Student: The target is the transcriptional regulator WhiB4 from Mycobacterium tuberculosis: MSGTRPAARRTNLTAAQNVVRSVDAEERIAWVSKALCRTTDPDELFVRGAAQRKAAVICRHCPVMQECAADALDNKVEFGVWGGMTERQRRALLKQHPEVVSWSDYLEKRKRRTGTAG

The starting design is a 73-residue minibinder: SPEEVYELALRYIRQGLGPQFEARLYALSEEGAREFYERFYRRALERGVDISTREGVRALRRIAREIFEELEQ

Predicted structure:
């Protein structure tokens, strides 16, 4: 691998990590770094209406689709396609499940049940 | 206070920007990331961004692109 640069600059990596809260930062950096859309035109996922279903195809094979979906629901993101979900789908889920405090926990529990049942 | 500024900027990032922008943010140096947060917050205020509207979120995304271009030069 060519292109390895020395890290001799006056950069403080610890303080860069403090830009995001430390514990949440490590987990968030891990899943964000794996998102398939990170290298695509951001506007492709910020479309409106019926175009959202086509745009969501980008998310279908994303290894962190569930993490992205949970994050959007937990932060109540209103606009754009996230985790393979349209704006309408997210609004419907939030309305149908007002009791859910953590969508990350809720979706992880459903994933384990589905995987266990085979 | 600085903590309140940081918390508000973080909310704008998580509700408006998403993984495509956050991946670029995490690639910045410590100084670059600090500068991103300061510029991002200030410009969002100056331009009167309203994150409850689609146009407001679009403006946040435009601001982020501007700052990345400035810092990555």

How does it sit on the target?

Tutor: The structures, and every verdict on whether binding rises, falls or holds, are computed rather than measured. On binder helix 2, P19 rests against target W31 and W82, Q20 hydrogen-bonds to the target's C37 backbone and T40, and E22 forms a salt bridge with target R28. Helix 4 covers target F46 and F79 and pairs arginines with target D43 and E87. Helix 1 reaches target V19, V20, R28 and N75.

Student: Binder Y26 lies against target I29 and V32, while Y37 has no lasting contact. Does Y26L/Y37F make it bind better?

Tutor: No, it is predicted to bind worse, so the start remains the working design. L26 keeps both partners and adds target V20, and F37 meets target A16. However, binder Q20 loses both hydrogen bonds, so the new packing may come at the expense of fit elsewhere.

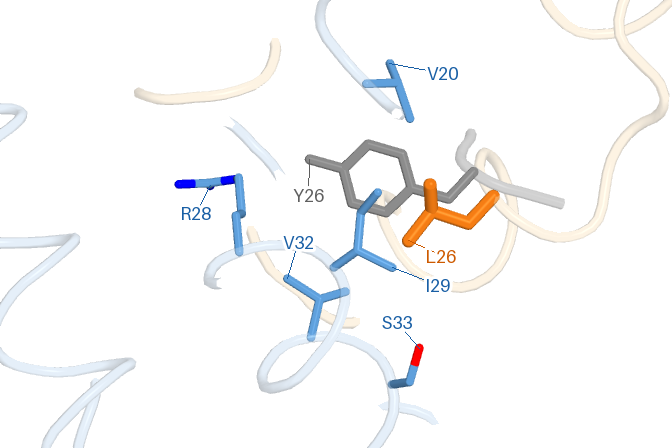
Y26L near target V20, I29 and V32, with the old side chain gray, the new one orange and target residues blue. Each close-up shows one of several predicted models, with close polar atoms joined by dashes; the text goes by what most predictions agree on, which may be fewer bonds.

Student: Binder E3 has no regular partner, and P19 touches target W31 and W82. Could E3R/P19L give a tighter hold?

Tutor: Yes, a slightly tighter predicted hold, and this mutant becomes the working design. R3 finds no partner, while L19 keeps both tryptophans and adds target V32, C37 and C68. Leucine plausibly fills this hydrophobic pocket better, though neither mutation is tested alone.

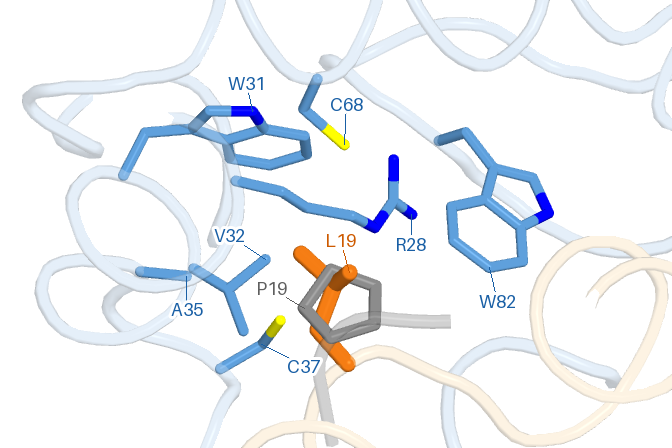
P19L among target W31, V32, C37, C68 and W82.

Student: Binder R14 sits against the like-charged target R28, Y26 against target I29 and V32, and V57 against target F46 and F79. True or false: R14S/Y26P/V57F changes binding very little.

Tutor: False; predicted binding deteriorates sharply. No reliable pose emerges, so the new contacts are unknown. Proline may disrupt helix 2, but either other mutation could contribute.

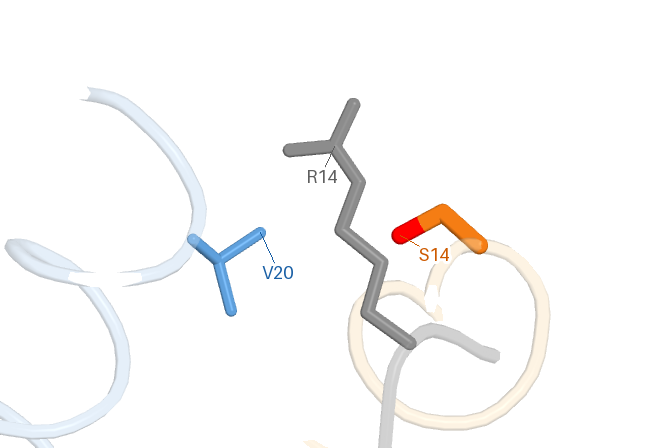
R14S with target V20, the old binder overlaid on the new pose.

Student: Binder Q20 hydrogen-bonds to target C37 and T40, E22 pairs with target R28, and Y26 covers target I29 and V32. What's Q20R/E22I/Y26A likely to do to binding?

Tutor: It is expected to diminish it greatly. R20 touches target R38 and P42 without those hydrogen bonds, I22 meets target V32 and W82 but cannot form a salt bridge, and A26 only grazes target I29. Helix 2 probably loses too many anchors at once.

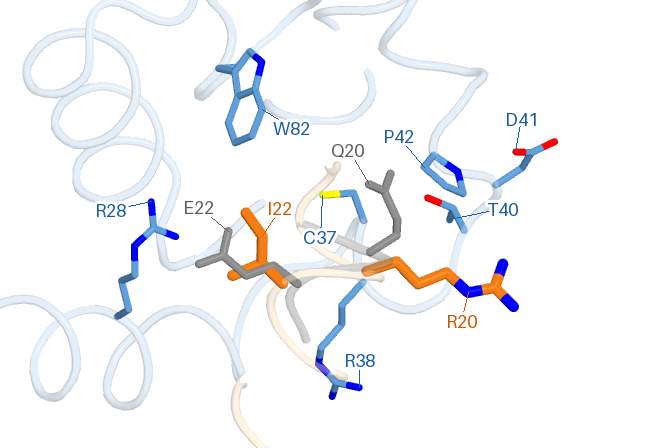
Q20R and E22I with target R28, R38, T40, P42 and W82.

Student: Can you tell me whether Y26F/G32D improves or worsens binding? Binder Y26 contacts target I29 and V32, while binder G32 has no stable contact.

Tutor: Neither; the prediction looks neutral, and the working design stays. F26 keeps both partners and adds target R28, while D32 engages nothing consistently. The tyrosine hydroxyl seems dispensable.

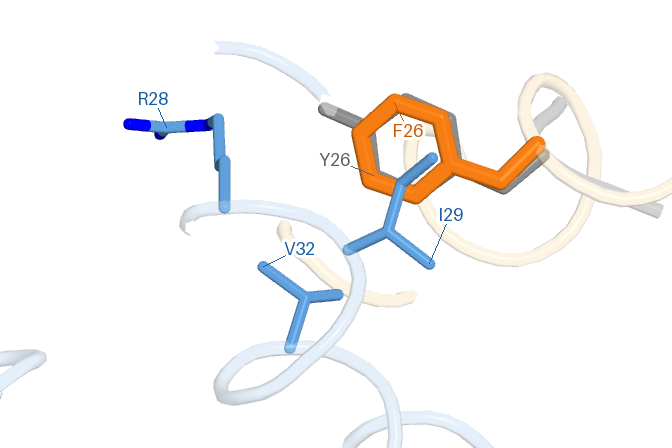
Y26F beside target R28, I29 and V32.

Student: Binder F21 leans on target P42, and Y26 on target I29 and V32. Does F21M/Y26F bind better?

Tutor: No, computed binding stays about the same, so neither mutation is adopted here. M21 still meets target P42, and F26 again adds target R28. Binder Y6 gains backbone hydrogen bonds while Q20 loses its bond to target T40, changes that may offset each other.

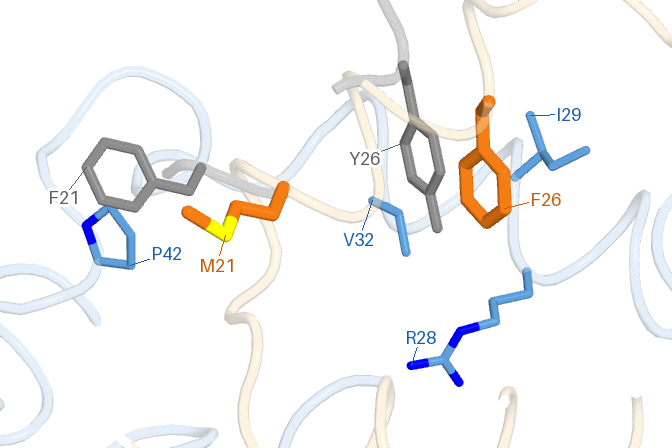
Y26F and F21M with target R28, I29, V32 and P42.

Student: Could Q20H/Y26E tighten the hold? Binder Q20 lies along the target loop from C37 to P42, and Y26 on target I29 and V32.

Tutor: No, the modelled hold stays similar, and the working design is unchanged. H20 hydrogen-bonds to the backbone of target R38, perhaps substituting for glutamine's bonds. E26 still touches target I29 and V32, suggesting that a ring is not essential there.

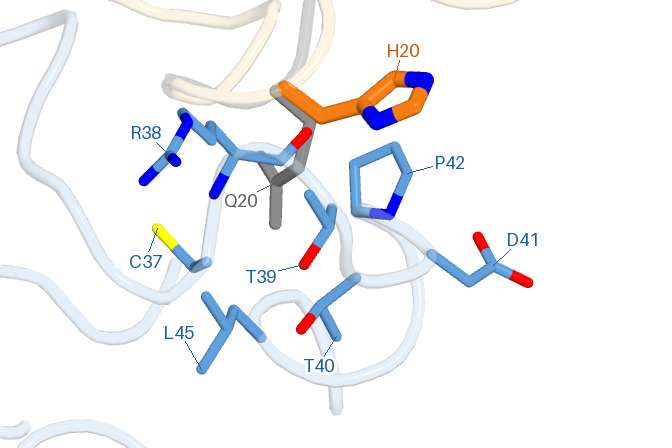
Q20H beside target C37, R38, T40 and P42.

Student: Binder G16 and G18 just brush target F46, and G18 also target W82. True or false: G16M/G18E changes binding very little.

Tutor: False; predicted binding is far worse, with no trustworthy pose to inspect. These glycines sit where helix 1 turns toward helix 2, so larger residues may crowd the target or strain the turn.

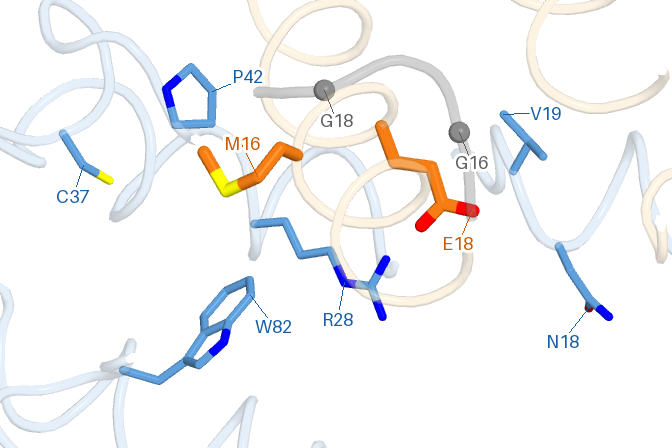
G18E and G16M with target R28, C37, P42 and W82, the old binder overlaid on the new pose.

Student: Binder Y6 rests on target V20, and G16 skims target F46. What's Y6I/G16W likely to do?

Tutor: Probably diminish binding, though this prediction is uncertain, and the mutant is set aside. I6 meets target A16, and W16 finds no steady partner. Binder Q15 loses its hydrogen bond to target N75, and R61 its salt bridge with target D43. Bulk near the turn may disturb the seating.

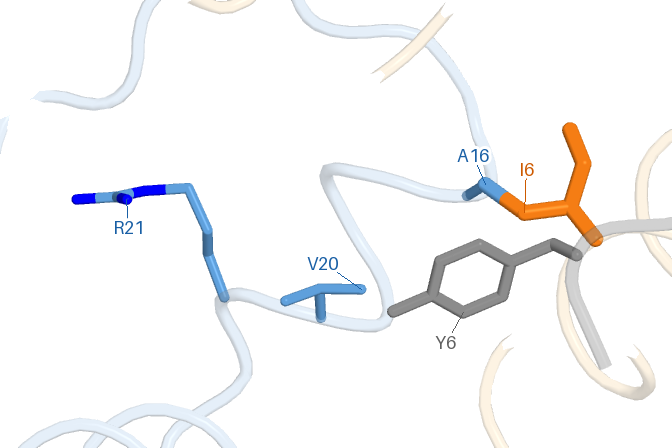
Y6I near target A16, V20 and R21.

Student: Binder E22 pairs with target R28 and touches V32, while binder S52 grazes target E78 and F79. Does E22I/S52V improve or worsen binding?

Tutor: It worsens predicted binding. I22 hardly reaches target R28, V32 and W82, and V52 only brushes target F79. Both mutants containing E22I lose the salt bridge and fare worse, which suggests the charge pair matters without isolating it.

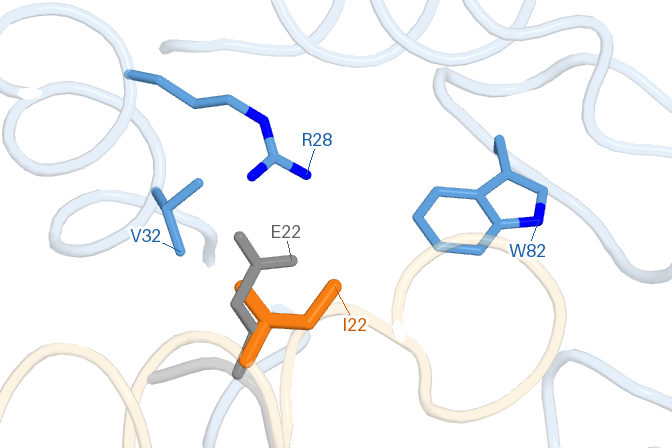
E22I with target R28, V32 and W82.

Student: Binder R14 lies against the positive target R28, G16 just reaches target F46, and F21 touches target P42. Does R14E/G16F/F21M bind better?

Tutor: No, it is predicted to bind far worse. E14 forms salt bridges with target R21 and R28 and a hydrogen bond with N75, but approaches the target's negative D71. M21 keeps target P42, F16 has no lasting contact, and the pose shifts. Replacing G16 may again be costly, outweighing the new charge pairs.

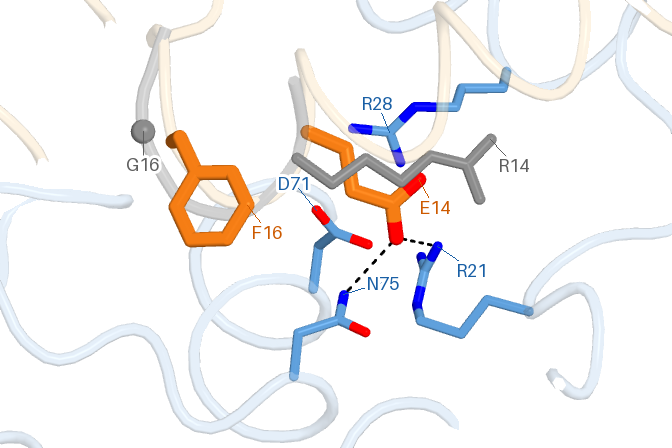
R14E and G16F with target R21, R28, D71 and N75, the old binder overlaid on the new pose.

Student: Binder F21 contacts target P42, and R62 has no regular partner. Could F21M/R62E give a tighter hold?

Tutor: Yes, slightly tighter in the prediction, making this the working design. M21 keeps target P42 and E62 has no steady contact, so the contacts don't explain the gain.

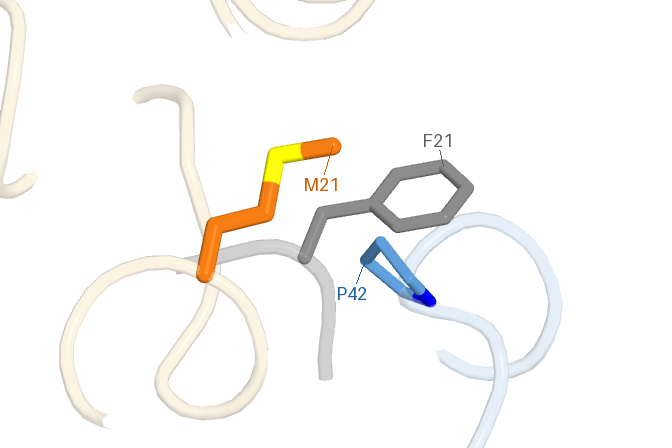
F21M beside target P42.

Student: Binder L17 grazes target P42, while Q20 lines the target's C37 loop and hydrogen-bonds to its T40. True or false: L17F/Q20V changes binding very little.

Tutor: False; computed binding falls steeply. F17 only brushes target F46. V20 touches target C37, R38 and P42, but its side chain cannot hydrogen-bond. That loss, or added bulk near the turn, could be responsible.

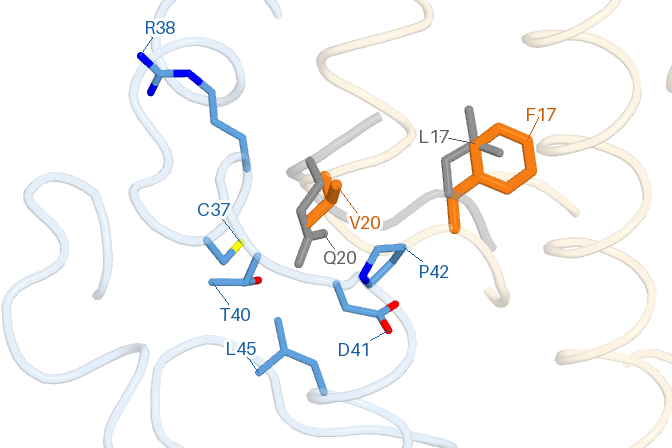
Q20V and L17F with target C37, R38, T40 and P42.

Student: Binder Y26 covers target I29 and V32, and V57 meets target F46 and F79. What's Y26L/V57W likely to do?

Tutor: Diminish binding greatly, the prediction says. L26 keeps both partners, but W57 retains only target F79, and binder M21 loses target P42. Tryptophan may be too large here, although Y26L also appears in an earlier losing mutant.

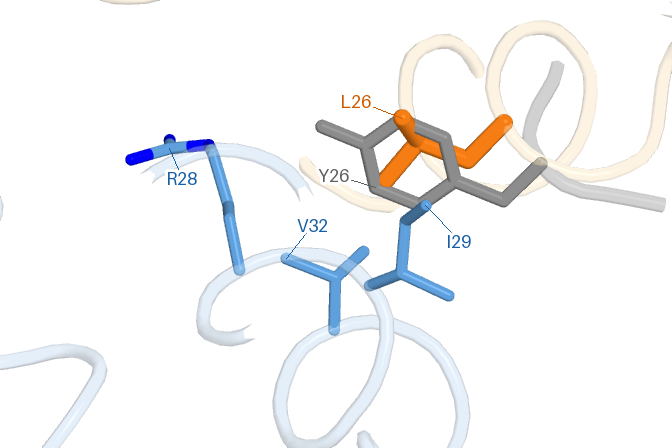
Y26L with target R28, I29 and V32.

Student: Binder E4 and E7 have no stable contacts, and Y26 sits on target I29 and V32. Can you tell me whether E4R/E7R/Y26F improves or worsens binding?

Tutor: It improves predicted binding and becomes the working design. F26 adds target R28, while neither R4 nor R7 gains a steady partner. Earlier mutants with Y26F look neutral, so the arginines may help through longer-range electrostatics or effects on their helix, but the contacts don't settle it.

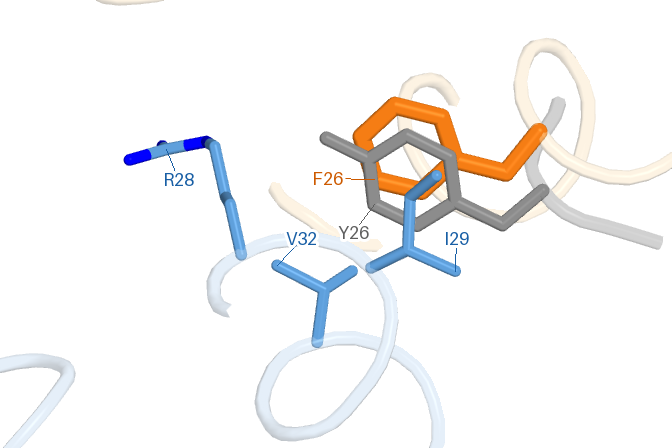
Y26F against target R28, I29 and V32.

Student: Which design is best overall?

Tutor: That one, carrying E3R/E4R/E7R/P19L/F21M/Y26F/R62E. It is predicted to bind far better than the start, with a confidently modelled interface: SPRRVYRLALRYIRQGLGLQMEARLFALSEEGAREFYERFYRRALERGVDISTREGVRALREIAREIFEELEQ

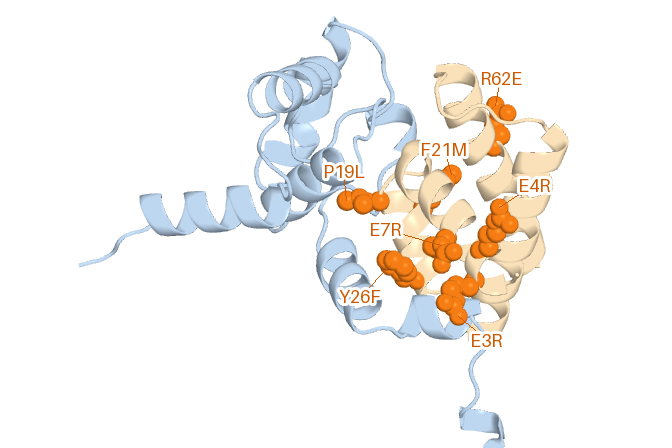
The final complex, with the target pale blue, the binder pale orange and side chains that differ from the start as orange spheres.

Student: So what does this target want from a binder?

Tutor: On binder helix 2, the predictions favor leucine at 19 for the pocket around target W31 and W82, a hydrogen-bonding glutamine or histidine at 20, and glutamate at 22 facing target R28. Methionine or phenylalanine at 21 covers target P42. Phenylalanine at 26 suits target I29 and V32, though tyrosine and glutamate seem tolerated.

Elsewhere, they favor keeping binder Q15 bonded to the target N75 backbone, a compact valine at 57 against target F46 and F79, and arginines at 54, 61 and 65 for the target's acidic E87, D43 and D41.

They disfavor mutants that replace the binder's glycines at 16 and 18, put arginine or valine at 20, remove the acid at 22, place proline, alanine or leucine at 26, or bring a large aromatic to 57. These mutations all come in combinations, so each single-position lesson remains an inference.